The surface covered by the antibody Fv lay on a CMP/dCMP-type deaminase domain-containing protein from Streptomycetaceae. It ran from the loop bearing P105 and V106, along the strand from T107 to K110, across the strand residues Y68 and Y100, to the N-terminal residues M1 to R3.

Target sequence: MIRIAFKRAIKSRCRYKVGAALVSGNRILAASANLVRNNPTVDFMHATFHAEEAVLRKVSNARGVDIYVARVDGRGRPAMAKPCERCQAALRDAGIRRIYFTVDPVTVGKMLVV

Starting design: VH: EVQLVQSGAEVKKPGSSVKVSCKASGGTFNLYAFSWVRQAPGQGLEWMGGIIPFFDLINYAQKFQGRVTITADESTSTAYMELSSLRSEDTAVYYCARDNDPRDMRIGSFLSWGQGTLVTVSS VL: NFMLTQPHSVSESPGKTVTISCTRSSGSIGSSYVYWYQQRPGSAPTTVIYRNSNRPSGVPDRFSGSIDSSSNSASLTISGLKTEDEADYYCQSLDEDTYNVVFGGGTKLTVL

Predicted starting complex, target first:
């Protein structure tokens, strides 16, 4: 659920506060926030460990699972959290079915990963 | 098709509260944005707030902040709006509205409308 | 917040074309989507245009919506007017800074 992703985003120590949750049916399989990188093996151009990548590392199999991504701005409000192209590719490779993401305080986006 | 069926008309005294319901059919209830819009007699439309139930994403119009509470119950596919500390100026028809866009869930998108609920506030 | 200004009333004969304007007072009309609603007397609103120019299923193609950046306005155009088009029409947009939904004051369309 996006609520859990949003709660994880609030607790992020990064400048861009992002949270993610993997959900199968009504079950939450894993949740994570973005993290400051200690091991830059995934993305040399970024100093942060993306919430999408972090949550994927917590499960052995994400095929057919939905992912919920939330970002919070400096005022604590929902903000744009559409996964970048690199994260979309990683989610596709993992077999993620749908991506739900915050857009702004009144809008949630959704996209099918095929 | 989406149908939004609202609760019946109510007569209320000043200082009391009213809770209006909006039962939705068609589609997955949690994956849509619901809003409440009111219309005083002879006046235009006024947005009160909205909710995306699955995400606990709630936004209230600044004018109603502190007096309005918008909730949803997935098990009954019903959205609710409660307005407290009623005044005669709150006499209006209260509409629920829902988006229907497959690409996103947007509180400010009204594609389906309920039939309206008349709330009369009189002493 | 910005205001959306509509003419109080417009009238036109059956078979003709009418355009209802919706002018945004501050900021750009293009910053958020514009929606149009029809409300017949005693009835709930119905949506005739969403996201600037799209028609919901069941709305005739003689209804069209447009945006004009130069006048900072949106327009609802109804061609081939029919007597059943006589109604109140409201435009609506979102304030991108406050996330309040803003309605225009409404326009009464009379088909003579």
């Amino acid at each position: 659920m996006i609520r859990i992703a949003f709660k994880r985003a609030i607790k992020s120590r990064c400048r861009y506060k992002v949270g993610a949750a993997l959900v199968s049916g009504n079950r939450i399989l894993a949740a994570s926030a973005n993290l400051v990188r200690n091991n830059p093996t995934v993305d040399f151009m970024h100093a942060t460990f993306h919430a999408e990548e972090a949550v994927l590392r917590k499960v052995s199999n994400a095929r057919g699972v939905d992912i919920y991504v939330a970002r919070v701005d400096g005022r604590g409000r929902p903000a744009m959290a559409k996964p970048c192209e690199r994260c979309q590719a990683a989610l596709r490779d993992a077999g993620i079915r749908r991506i739900y993401f915050t857009v702004d305080p009144v809008t949630v986006g959704k996209m099918l990963v095929v | 098709e989406v149908q939004l069926v609202q609760s019946g008309a109510e007569v209320k005294k000043p200082g009391s509260s009213v809770k209006v319901s909006c039962k939705a059919s068609g589609g997955t209830f949690n994956l849509y944005a619901f809003s409440w819009v009111r219309q005083a007699p002879g006046q235009g439309l006024e947005w009160m707030g909205g909710i995306i139930p699955f995400f606990d994403l709630i936004n209230y119009a600044q004018k109603f902040q502190g007096r309005v509470t918008i909730t949803a119950d997935e098990s009954t596919s019903t959205a609710y709006m409660e307005l407290s500390s009623l005044r005669s100026e709150d006499t209006a028809v209260y509409y629920c509205a829902r988006d229907n866009d497959p690409r996103d869930m947007r509180i400010g998108s009204f594609l389906s409308w309920g039939q309206g609920t008349l709330v009369t506030v009189s002493s | 917040n910005f205001m959306l200004t509509q003419p109080h009333s417009v009238s036109e004969s059956p078979g003709k074309t009418v355009t209802i304007s919706c002018t945004r007072s501050s900021g750009s009309i293009g910053s958020s989507y514009v929606y149009w609603y029809q409300q017949r007397p005693g009835s709930a609103p119905t949506t005739v245009i969403y996201r600037n120019s799209n028609r919901p299923s069941g709305v005739p193609d003689r209804f069209s919506g447009s945006i004009d950046s130069s006048s900072n306005s949106a327009s609802l155009t109804i061609s081939g007017l029919k007597t059943e088009d006589e109604a109140d029409y409201y435009c609506q947009s979102l304030d991108e800074d406050t996330y309040n939904v803003v309605f225009g004051g409404g326009t009464k369309l009379t088909v003579l």

All structures and binding effects were computed, and none was measured. Binder residues are marked HC (heavy chain) or LC (light chain), and numbering is sequential along each chain.

## HC F54Y/L57D with LC Y99M

The mutant combining HC F54Y/L57D with LC Y99M scored below the starting design. Originally, HC F54 had rested on target M1 and Y68, while HC L57 and LC Y99 both covered target P105 and V106. The new side chains could not be placed reliably. A carboxylate beside that nonpolar loop may have been costly, but no replacement was tested alone.

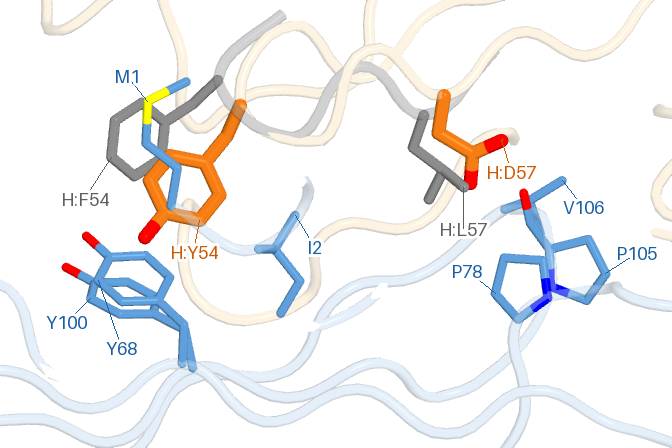
HC L57D and F54Y are overlaid on the earlier pose, with old side chains gray, new ones orange and target residues, including Y68, P105 and V106, blue. In every panel, a dashed line is a polar contact in that particular model; the discussion ignores those that don't recur across predictions.

## HC I107L

HC I107L was predicted to impair binding. The isoleucine had lain against target V106 and shared a backbone hydrogen bond with it. Its β-branching may have favored the extended backbone needed for that pairing, although leucine's position remained uncertain.

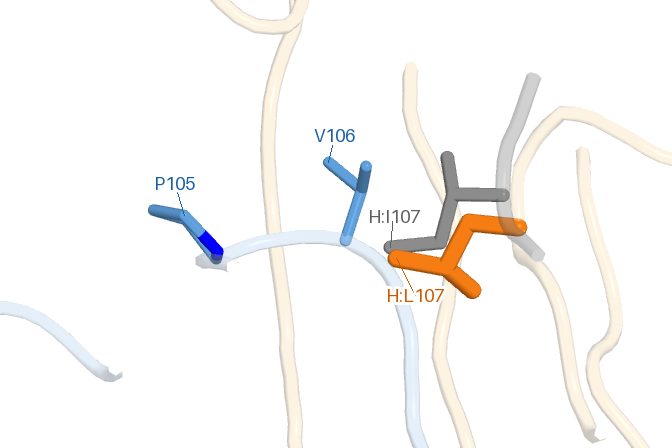
HC I107L is shown beside target P105 and V106.

## HC R106Y

Predicted affinity was essentially unchanged by HC R106Y. Arginine had touched and hydrogen-bonded to target T107, whereas tyrosine leaned on target V106. One contact perhaps offset the other, and the starting design remained the current lead.

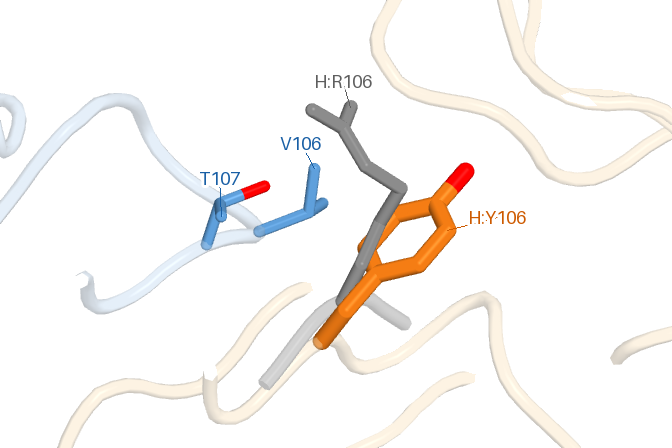
HC R106Y is shown with target V106 and T107.

## HC D104S

HC D104S scored about level with the current lead and was not kept. Aspartate had rested against target T107, while serine only grazed target T107 to K110, and HC F54 lost contact with target M1. The carboxylate thus appeared dispensable.

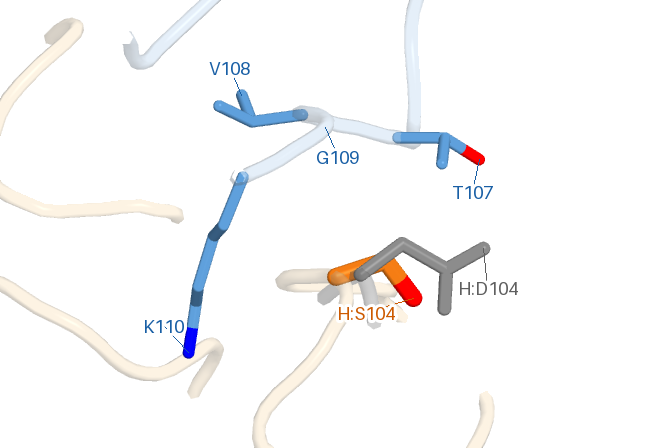
HC D104S appears alongside target T107 to K110.

## HC F54V

HC F54V was predicted to improve binding and became the current lead. Valine kept the contact with target Y68 but gave up target M1. Its neighbor HC F55 left target I2 and gained target V69 and T102, suggesting that a smaller residue let the adjacent ring settle more fully onto the strands.

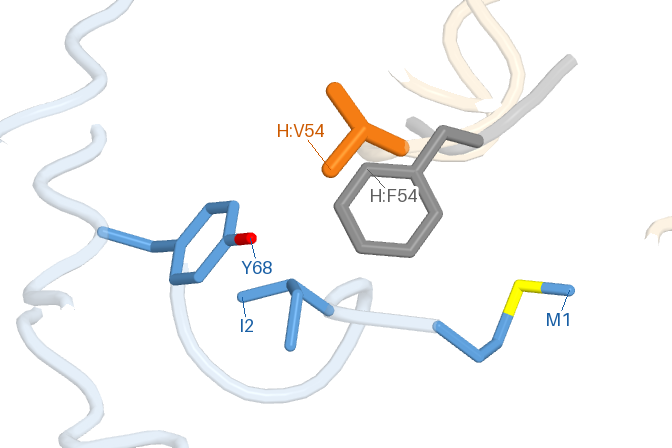
HC F54V is shown with target M1, I2 and Y68.

## HC N59W

Predicted affinity fell sharply with HC N59W. In the current lead, asparagine hydrogen-bonded to the backbone of target P105 and touched target V106. No dependable pose emerged for tryptophan, whose bulky ring probably could not reproduce a small amide's fit against this loop.

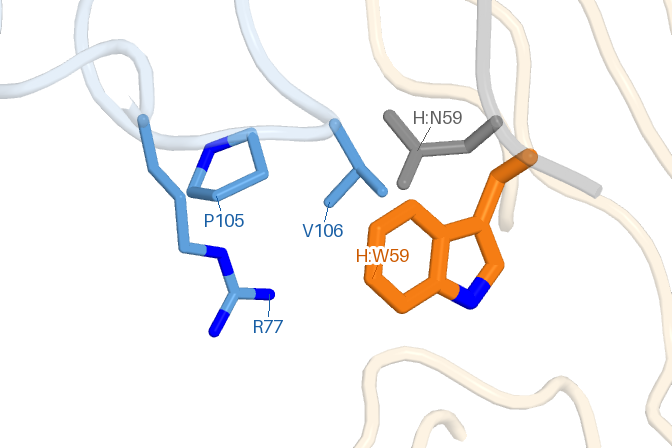
HC N59W is drawn near target R77, P105 and V106.

## HC L31I/F55S/R106F

The HC L31I/F55S/R106F mutant scored far below the current lead. HC L31 had contacted target Y100 and K110, HC R106 had hydrogen-bonded to target T107, and HC F55 had spanned target Y68, V69, A70, Y100, T102 and V108. The mutant's arrangement was uncertain. Serine could hardly fill the space of that ring, a plausible cause that was not separated from the other replacements.

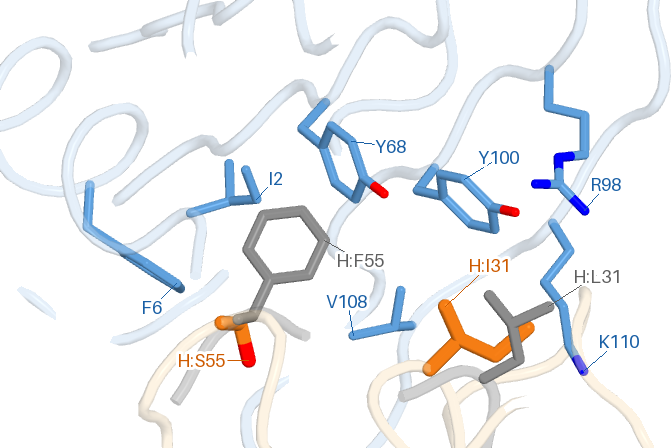
HC F55S and L31I are overlaid on the earlier pose near target Y68, Y100, V108 and K110.

## HC M105D

The HC M105D mutant was predicted to bind far worse. Methionine had lain across target Y100, V108 and K110, with its backbone hydrogen-bonded to that of V108. Aspartate could not be positioned with confidence. Despite the nearby lysine, a short, charged side chain was probably a poor substitute for long, nonpolar packing.

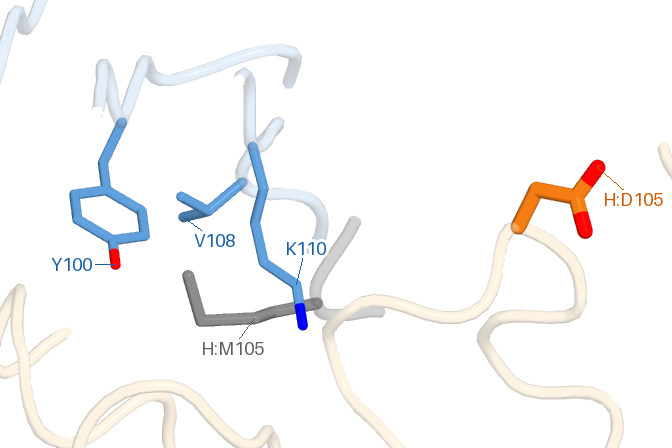
HC M105D is overlaid on the earlier pose beside target Y100, V108 and K110.

## HC I52T/I107F with LC D97Q

Together, HC I52T/I107F and LC D97Q were predicted to impair binding severely. HC I52 had covered target T107 and V108, HC I107 had paired with target V106, and LC D97 had only brushed target R77. Without a reliable structure the cause stayed open, though the outcome was consistent with the earlier sensitivity of HC I107 to a change in shape.

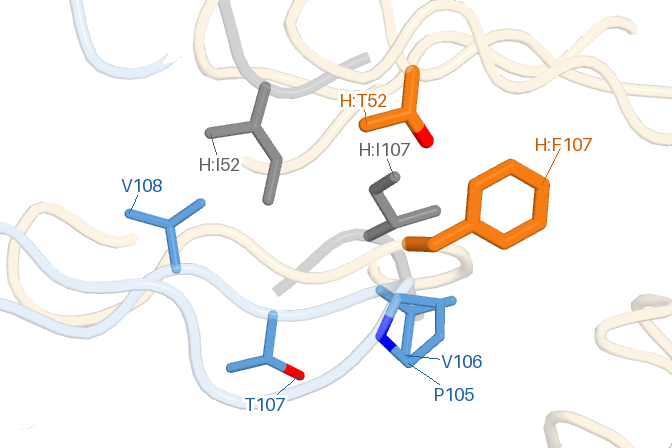
HC I107F and I52T are shown along target P105 to V108.

## HC R103V

HC R103V made no appreciable difference to predicted affinity and was set aside. Arginine had formed a backbone-to-backbone hydrogen bond with target K110, while valine merely skimmed target G109 and K110. The long, charged side chain apparently contributed little.

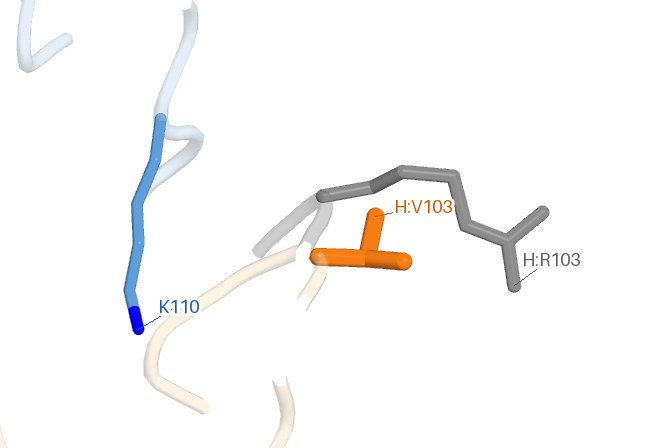
HC R103V is drawn next to target K110.

## HC D104A

Predicted affinity rose with HC D104A, which joined HC F54V in the current lead. Aspartate's packing against target T107 gave way to glancing contact with target T107 to K110, and HC R106 lost its hydrogen bond to target T107. These contacts did not explain the gain. Since serine had been neutral in an earlier background, alanine's nonpolar character or backbone preferences may have mattered more than removal of the charge.

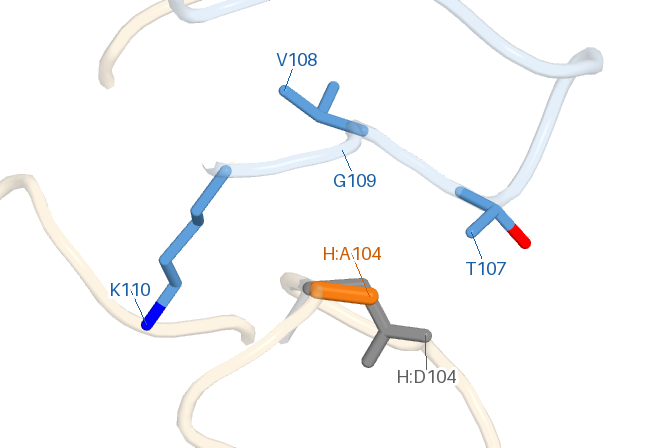
HC D104A is shown beside target T107 to K110.

## HC F55P

HC F55P scored far below the current lead. Phenylalanine had reached target Y68, A70, Y100, T102 and V108, whereas proline met only target I2. This single replacement supported a central role for the ring in covering the strands, although proline may also have distorted the binder's loop.

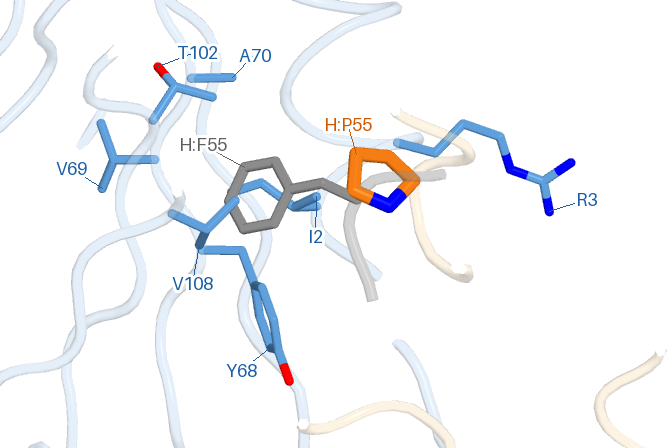
HC F55P is shown with target residues including I2, Y68, A70, T102 and V108.

## HC L57M/A104V with LC E96Y

The mutant carrying HC L57M/A104V and LC E96Y was predicted to bind better and became the current lead. HC L57 had by then touched only target P78, and methionine extended this to target P105, V106 and V108. HC V104 packed against target T107, which alanine had only grazed, and LC Y96 brushed target D104 and V106, where glutamate had made no lasting contact. HC N59 exchanged packing on target V106 for a hydrogen bond to the backbone of target P105. Flexible, nonpolar methionine plausibly suited this loop, but its share of the gain was not isolated.

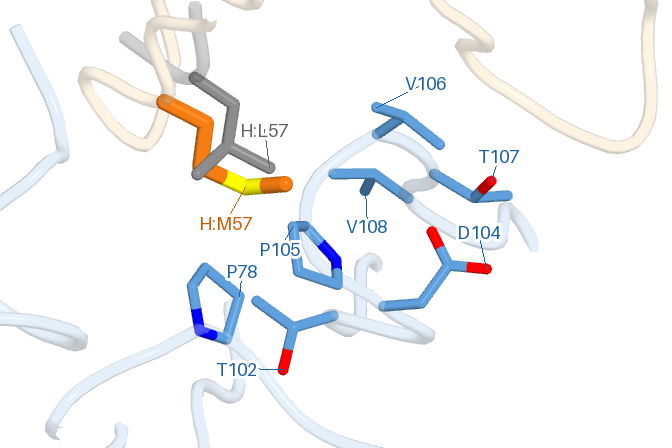
HC L57M is drawn among target residues including P78, P105, V106 and V108.

## HC L31D/D56I with LC Y96S

HC L31D/D56I with LC Y96S scored on a par with the current lead and was not carried forward. At HC position 31, packing on target Y68 and Y100 gave way to a salt bridge with target R98 and hydrogen bonds to target Y100 and K110. HC I56 touched target M1 and R3 but lacked aspartate's salt bridge to R3, and LC S96 lost tyrosine's faint contacts. Elsewhere, HC F55 gained target F101, HC M57 traded target V106 for F6, and HC N59 lost its hydrogen bond. Gains and losses may have cancelled.

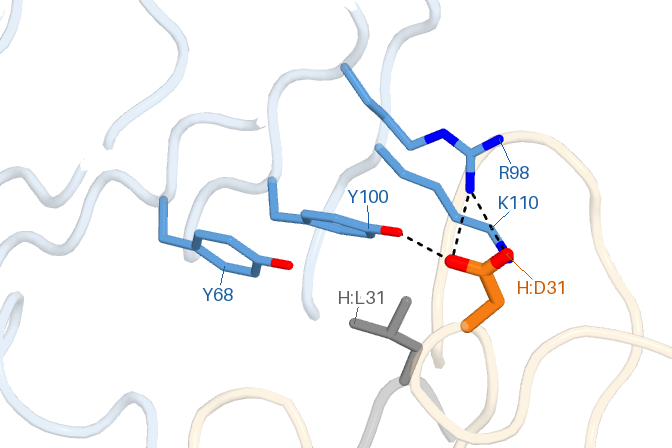
HC L31D is shown with target Y68, R98, Y100 and K110.

## HC M57K

HC M57K was predicted to impair binding. Methionine had covered target P78, P105, V106 and V108, but lysine scarcely reached P105. HC F55 also lost target Y68, V69 and A70, although HC L31 gained contacts with target R98 and K110. As the two side chains are similar in length, lysine's charge was the likely mismatch with this nonpolar patch.

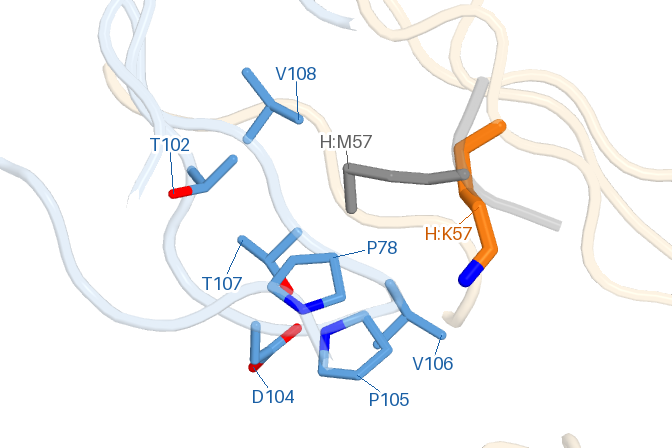
HC M57K appears with target residues including P78, P105, V106 and V108.

## The resulting interface

The best design carried HC F54V/L57M/D104V and LC E96Y. It was predicted to bind far better than the start, and its interface was modelled with moderate confidence.

Final design: VH: EVQLVQSGAEVKKPGSSVKVSCKASGGTFNLYAFSWVRQAPGQGLEWMGGIIPVFDMINYAQKFQGRVTITADESTSTAYMELSSLRSEDTAVYYCARDNDPRVMRIGSFLSWGQGTLVTVSS VL: NFMLTQPHSVSESPGKTVTISCTRSSGSIGSSYVYWYQQRPGSAPTTVIYRNSNRPSGVPDRFSGSIDSSSNSASLTISGLKTEDEADYYCQSLDYDTYNVVFGGGTKLTVL

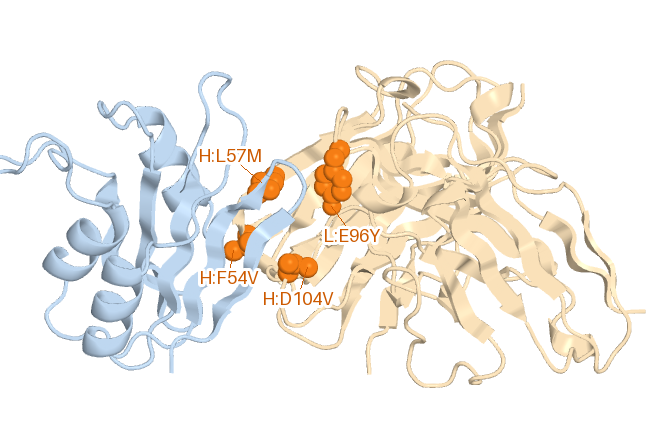
The whole final complex shows the target in pale blue and the binder in pale orange, with side chains that differ from the start as orange spheres.

The predictions favored nonpolar coverage of the target's strands, with phenylalanine at HC 55 beside a smaller valine at HC 54. They also favored methionine at HC 105 and isoleucine at HC 107, whose backbones paired with target V108 and V106, respectively. The loop at target P105 was best served by a flexible, nonpolar residue at HC 57 and a small amide at HC 59. A small nonpolar residue suited HC 104, while HC 103 and 106 tolerated the single replacements tried. The changes to avoid were charge at HC 57 or 105, bulk at HC 59, altered shape at HC 107, and loss of the ring at HC 55.